# Side-chain edits at a nanobody interface with a peptidase A2 domain

Target, a peptidase A2 domain-containing protein from Bacillota: MNLKLKYGLPFTTVVLTHKGKSLSFDNFLIDTGSASTIIAAEIAVELGLGPEPLDVIRKIRGVGGTEYVYEKHISKIQLGTKKLTQFKIQIGDMDYGFEIDGILGMDYLMKSKVVIDLENMILV

Starting nanobody: QLQLVESGGGLVQAGGSLRLSCTASGSTYNMGWFRQGPGKEREFVAYIDFFFSIIYYADSVKGRFTISRDNAKNTLYLQMNSLKSEDTAVYYCAAQDADVDGKHVWGKGTRVTVSS

Structure prediction before any mutation:
Amino acid sequence: MNLKLKYGLPFTTVVLTHKGKSLSFDNFLIDTGSASTIIAAEIAVELGLGPEPLDVIRKIRGVGGTEYVYEKHISKIQLGTKKLTQFKIQIGDMDYGFEIDGILGMDYLMKSKVVIDLENMILV
Amino acid sequence: QLQLVESGGGLVQAGGSLRLSCTASGSTYNMGWFRQGPGKEREFVAYIDFFFSIIYYADSVKGRFTISRDNAKNTLYLQMNSLKSEDTAVYYCAAQDADVDGKHVWGKGTRVTVSS
């Protein structure tokens, strides 16, 4: 998998699948500083992951202070050949001042056992 | 622990109206109404999403029921109009506790009986 540098940060392509619908998103930020994987609300709605009664709301801490997300289990999240099923994902607003589809956090990165190679700008 | 207390249930004739209240003892994120009719599973009625401030209704109650929230009184309301016999149920308030991560709490319920 290739990394693309945008705004000085590493971005990659992620394939999200929920209940048989698969879509590819090119603006996923690799963020070892985030404990959680988060996707933009617009993307979640497109995949049928919109908010429902009794969805858990969580308060998370971000760069700009406190943020709120809701949680869903997505059928599959895939980075190249590395896939996780029934993965707990957070959904929230992505107001970072630039276009972003989501953040791959430490929860995904550790479970998928990805190696980040910044010298060659690849994921293995 | 967050506690929810419902009130406003009672006996009403078909076509009538009732207003249910649910008072929370602490901070909540999401709040909503569910109901369980005789011999039936608990089902969703109406919900206020804290995050987006969006209101959801079950199809069976759209246009007849109105959910609202008074944050100053920490109270959720359900205005039920044009009541039908199939609305007969125990109505439960549910909320996510804002102080306990991931926890939803249920009230004990208030009974609504709609006579024909």

The site comprises a target loop, Pro51 to Val56, and the strand residues Ile57 to Lys59, Tyr68 to Glu71 and Lys88. Numbering is sequential along each chain and follows no antibody scheme.

All structures and outcomes here come from computation, with no affinity measured. Each variant carries one binder edit and is compared with the template, the best design up to that point.

## Asn30Ser

Binder Asn30, in the first complementarity-determining region (CDR1), hydrogen-bonds to the backbone of target Asp55 and rests against Ile57. With serine, predicted affinity is much higher, and this variant becomes the template. Ser30 only grazes Ile57, but binder Tyr47 now reaches target Leu54, and binder Phe52 reaches target Ile57 and Val69. The shorter side chain may let these aromatic rings settle closer.

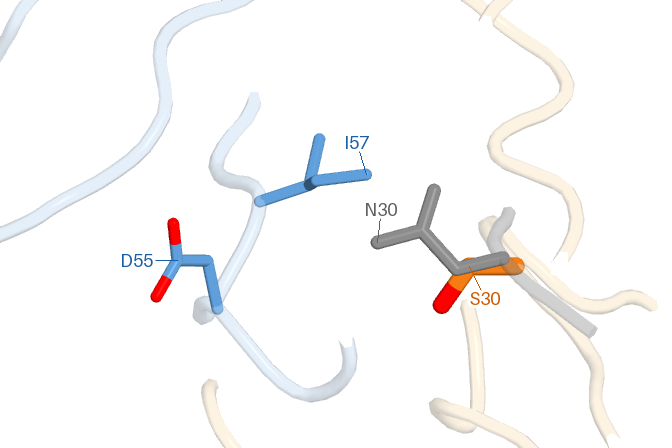
Asn30Ser beside target Asp55 and Ile57, with the old side chain gray, the new one orange and target residues blue. In every panel, a dashed line is a polar contact in that particular model; the description keeps to bonds found in a majority of the models.

## Ser30Gly

Glycine removes the Ser30 side chain, which lightly touches target Ile57. Predicted affinity decreases sharply, so serine stays. Gly30 makes no stable contact, and binder Phe52 loses Ile57. A small side chain may be needed to hold CDR1 in a shape that flexible glycine cannot maintain.

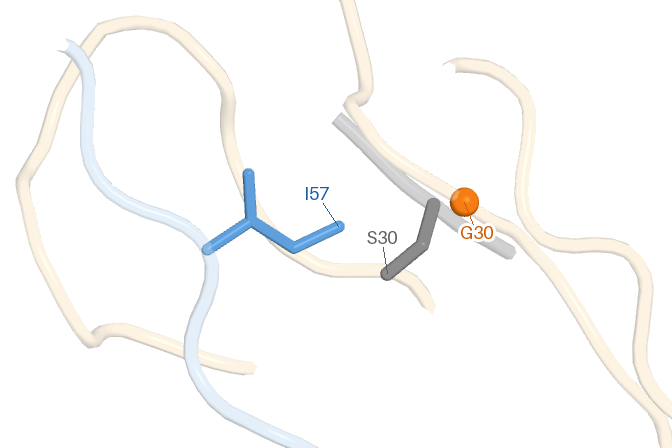
Ser30Gly beside target Ile57.

## Asp101Tyr

In CDR3, Asp101 forms a salt bridge with target Arg58. The tyrosine variant is a better predicted binder and is carried forward. Tyr101 lies against target Val56, Arg58 and Glu71 and hydrogen-bonds to Glu71 and Lys88, while binder His104 loses Val56. Ring packing combined with a polar tip appears to outweigh the lost charge pair.

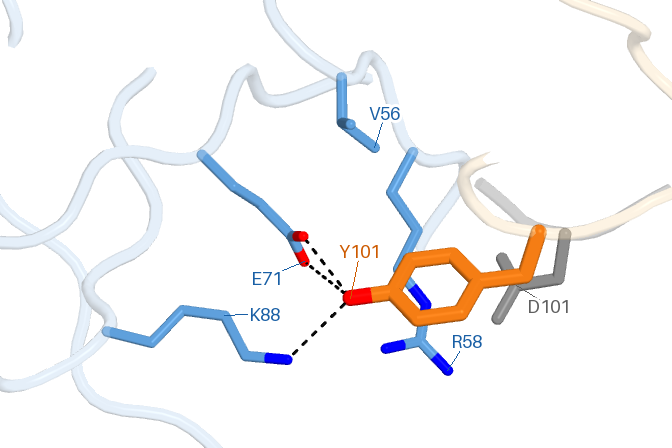
Asp101Tyr among target Val56, Arg58, Glu71 and Lys88.

## Tyr29Asp

Aspartate replaces Tyr29, a CDR1 residue that sits against target Ile57 and Tyr68. Predicted affinity is much lower, and the template is unchanged. Asp29 keeps Ile57 but loses Tyr68. A short, charged side chain is probably a poor cover for this hydrophobic patch.

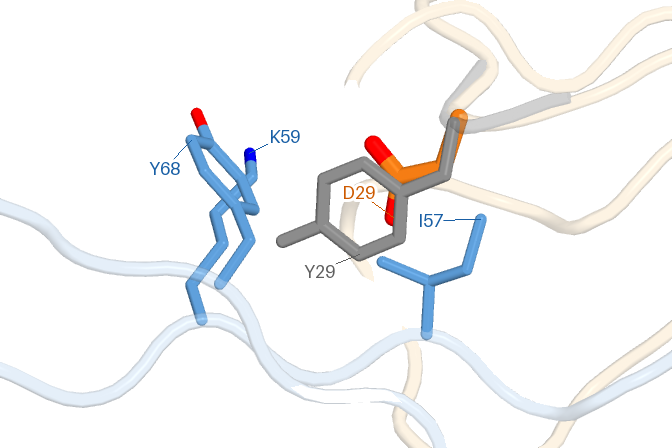
Tyr29Asp near target Ile57, Lys59 and Tyr68.

## Tyr101Glu

This edit puts glutamate in place of Tyr101, which spans target Val56, Arg58, Glu71 and Lys88. Predicted affinity decreases, and tyrosine is retained. Glu101 contacts only Arg58, forming a salt bridge, and binder His104 regains Val56. Charge pairing again seems to offer less than tyrosine's wider reach.

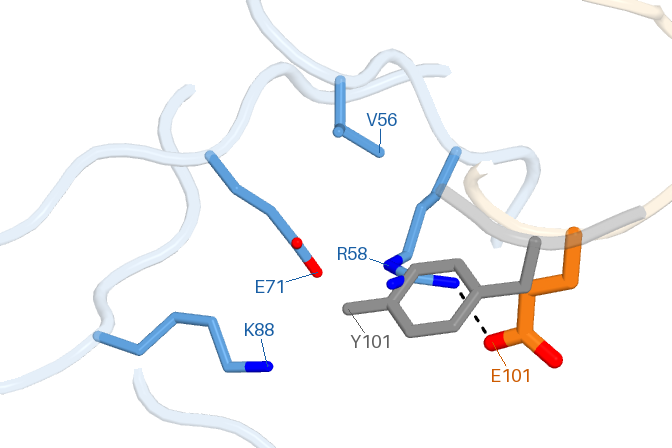
Tyr101Glu with target Val56, Arg58, Glu71 and Lys88.

## His104Met

In the template's CDR3, His104 touches target Leu54 and hydrogen-bonds to its backbone. Methionine gives a far poorer predicted binder and is dropped. Met104 still touches Leu54, but its side chain cannot donate a hydrogen bond, which suggests that the polar link to the target loop matters.

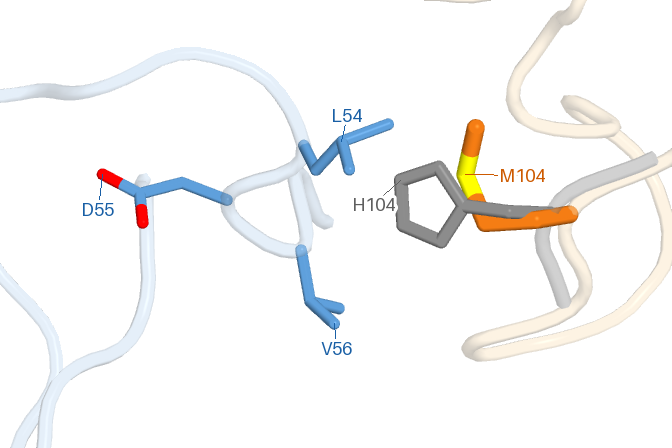
His104Met along target Leu54, Asp55 and Val56.

## Gln96Tyr

Gln96, early in CDR3, lies against target Val56 and Ile57 and hydrogen-bonds to the Ile57 backbone. With tyrosine, predicted affinity is far lower, so glutamine stays. The variant cannot be placed reliably on the target, leaving its contacts unknown. The rigid ring may be too bulky so near the target backbone.

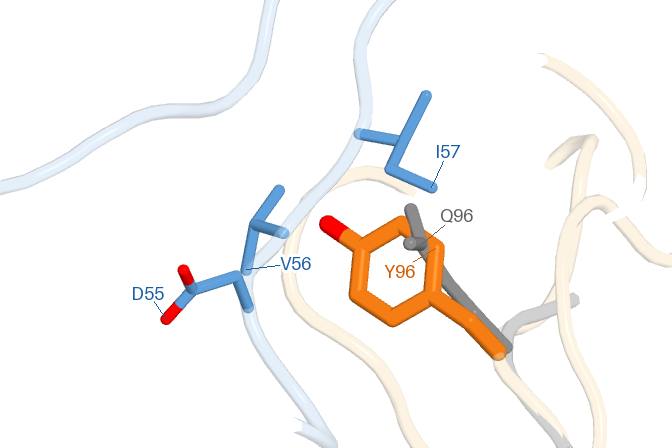
Gln96Tyr laid onto the template's pose, with target Asp55, Val56 and Ile57.

## Tyr29Trp

Tryptophan replaces Tyr29, whose ring covers target Ile57 and Tyr68. The variant is a poorer predicted binder and is set aside. Trp29 touches the same two residues, so the contacts do not explain the difference.

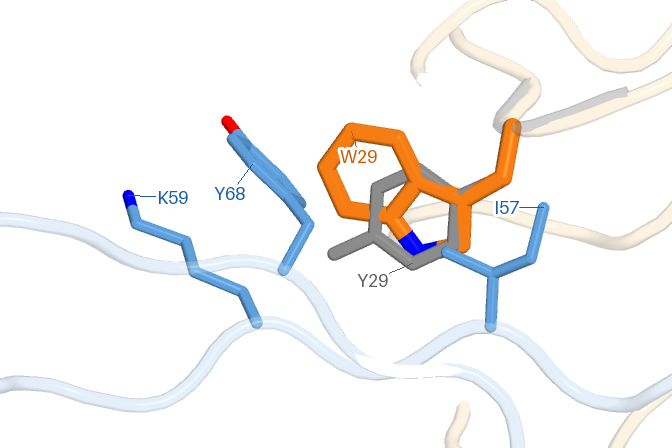
Tyr29Trp near target Ile57, Lys59 and Tyr68.

## Tyr56Lys

Binder Tyr56, on the flank of CDR2, lies along target Pro51, Glu52 and Pro53. Predicted affinity is lower with lysine, and the template keeps tyrosine. Lys56 forms a salt bridge with Glu52 and a hydrogen bond to the Pro51 backbone, but the ring packing disappears and binder Tyr47 loses target Leu54. The two prolines probably suit a flat aromatic face better than a flexible, charged chain.

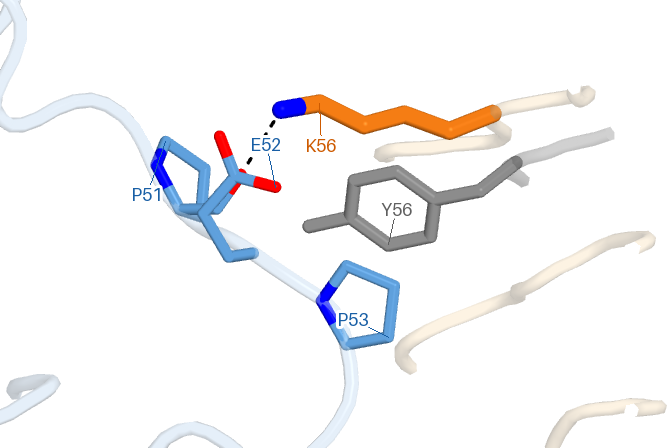
Tyr56Lys beside target Pro51, Glu52 and Pro53.

## Phe52Tyr

This edit adds a hydroxyl to Phe52 in CDR2, which nestles among target Ile57, Tyr68, Val69 and Tyr70. Predicted affinity decreases greatly, and phenylalanine remains. Tyr52 trades those contacts for a hydrogen bond to target Asp93. Binder Ile54 and Tyr56 also lose their packing against target Pro51, as does Tyr56 against Glu52. Satisfying the hydroxyl may draw the ring out of place and disturb its neighbors.

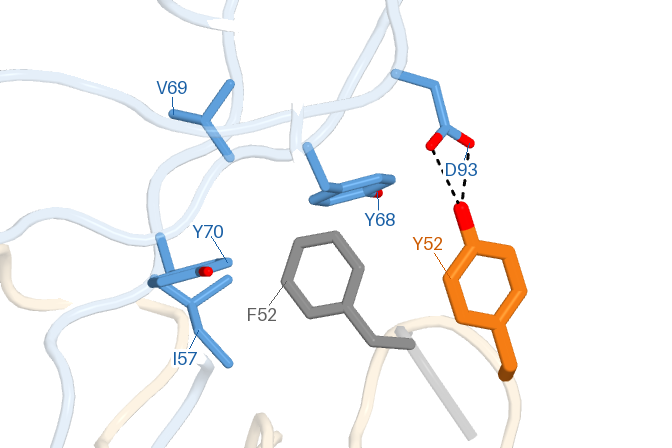
Phe52Tyr with target Ile57, Tyr68, Val69, Tyr70 and Asp93.

## Gln96Glu

Glutamate puts a negative charge in place of Gln96, which touches target Val56 and Ile57 and bonds to the Ile57 backbone. The result is a poorer predicted binder, which is not kept. Glu96 makes the same contacts, so they offer no explanation, although partly burying a charge may carry a cost.

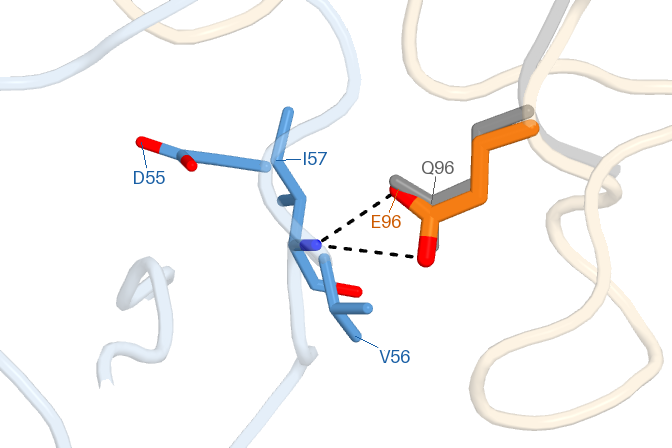
Gln96Glu beside target Asp55, Val56 and Ile57.

## Tyr101Trp

Tyr101 packs against target Val56, Arg58 and Glu71 and hydrogen-bonds to Glu71 and Lys88. With tryptophan, predicted affinity is much lower, and the template stands. Trp101 retains only Arg58, and binder His104 loses its bond to the target Leu54 backbone. The larger ring lacks the hydroxyl and may also displace neighboring parts of CDR3.

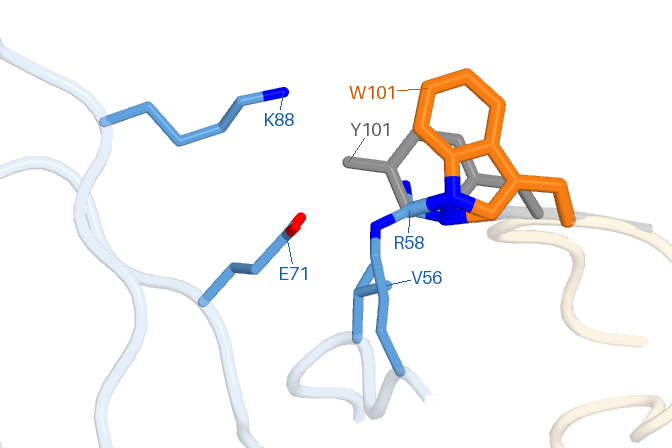
Tyr101Trp among target Val56, Arg58, Glu71 and Lys88.

## His104Tyr

Tyrosine replaces His104, which engages target Leu54 through packing and a backbone hydrogen bond. Predicted affinity decreases, so histidine is kept. Tyr104 bonds to the backbone of target Leu54, Asp55 and Val56 and lies against Leu54 and Val56, but binder Trp106 loses Leu54. The added bonds may not repay the disturbed packing around that leucine.

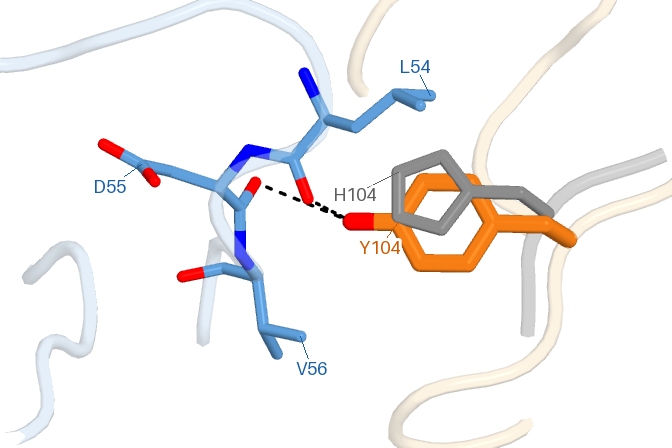
His104Tyr along target Leu54, Asp55 and Val56.

## Gly102Leu

Gly102 in CDR3 only brushes target Val56. Leucine here makes a much poorer predicted binder, and glycine stays. The modelled complex is too uncertain to assign contacts. The position may lack room for a large side chain, or may need a backbone shape that favors glycine.

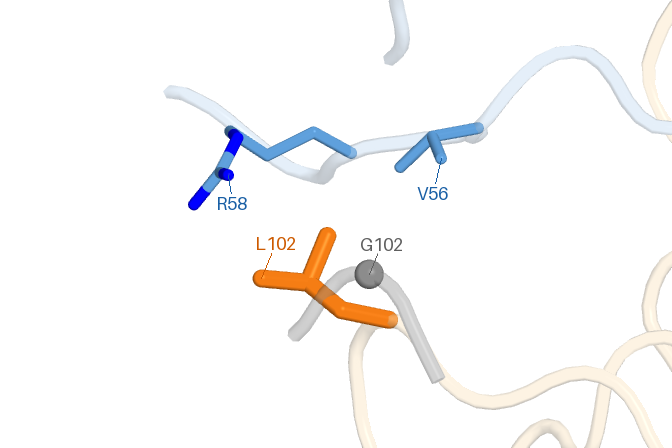
Gly102Leu near target Val56 and Arg58.

## Tyr101Pro

Proline takes the place of Tyr101, the partner of target Val56, Arg58, Glu71 and Lys88. Predicted affinity is lower, and the edit is dropped. Pro101 makes only glancing contact with Arg58, so the lost packing and hydrogen bonds are the likely cause.

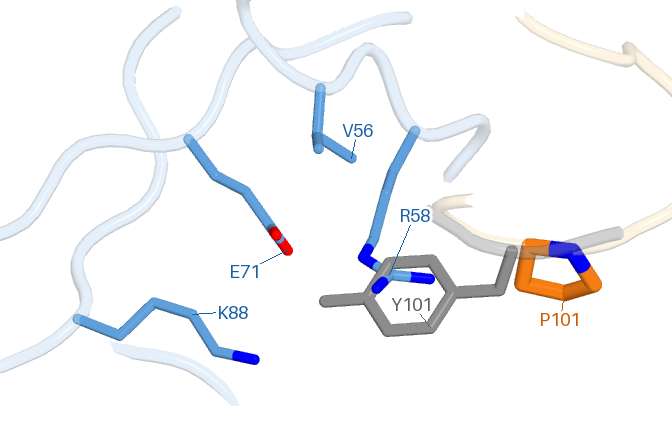
Tyr101Pro with target Val56, Arg58, Glu71 and Lys88.

## Phe51Ile

In the template, binder Phe51 of CDR2 touches only target Tyr68. Predicted affinity increases with isoleucine, and the edit is adopted. Ile51 keeps Tyr68 and adds target Ile57. Its compact, branched side chain probably fits against both residues more readily than the flat ring does.

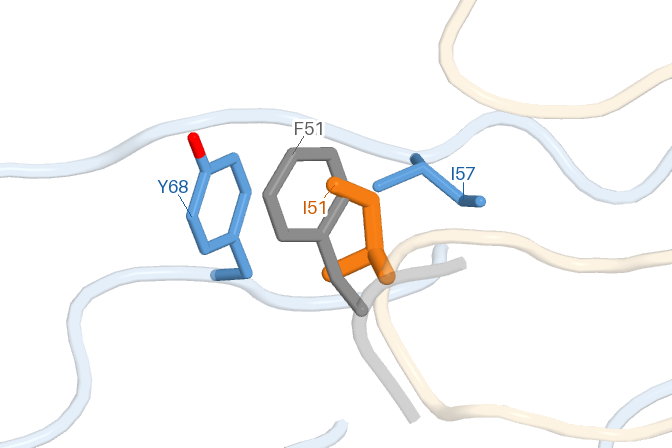
Phe51Ile beside target Ile57 and Tyr68.

## Asn30Ser + Phe51Ile + Asp101Tyr

The best design combines these three edits. Its predicted affinity is much higher than that of the starting nanobody, and its interface is modelled with confidence.

Final nanobody: QLQLVESGGGLVQAGGSLRLSCTASGSTYSMGWFRQGPGKEREFVAYIDFIFSIIYYADSVKGRFTISRDNAKNTLYLQMNSLKSEDTAVYYCAAQDADVYGKHVWGKGTRVTVSS

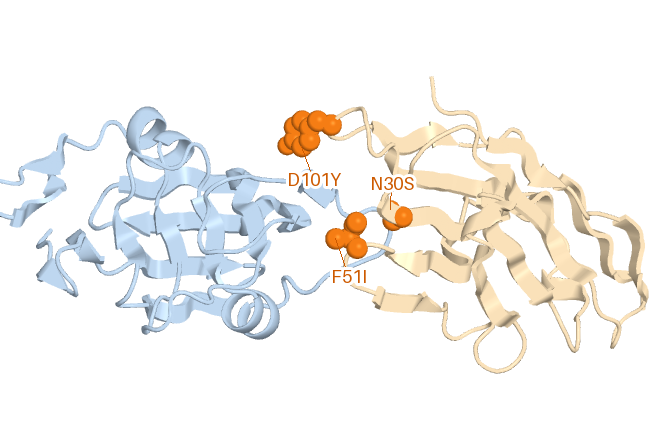
The whole final complex, with the target pale blue, the binder pale orange and the side chains that differ from the start as orange spheres.

The predictions favor a binder that covers two largely hydrophobic patches. On the target strands, Ile57 and Tyr68 are shared by binder Tyr29, Ile51 and Phe52. On the target loop, the stretch from Pro51 to Leu54 is covered by binder Phe34, Phe44, Tyr47, Ile54, Tyr56 and Trp106. Among the side chains compared, the preferences are tyrosine at binder positions 29 and 56, a branched aliphatic group at 51 and a ring without a hydroxyl at 52.

Hydrogen bonds complete the modelled interface. Binder Gln96 and His104 hold the target backbone at Ile57 and Leu54, while binder Tyr101 rests on target Arg58 and bonds to Glu71 and Lys88. Small residues are favored nearby, with serine at binder position 30 and glycine at 102.

In the binder, the predictions disfavor acidic residues at 29, 96 and 101, lysine at 56, methionine at 104, proline at 101, and asparagine or glycine at 30. They also disfavor the bulkier replacements tried at 29, 96, 101, 102 and 104. An added salt bridge or hydrogen bond tends not to raise predicted affinity when it comes at the expense of existing packing.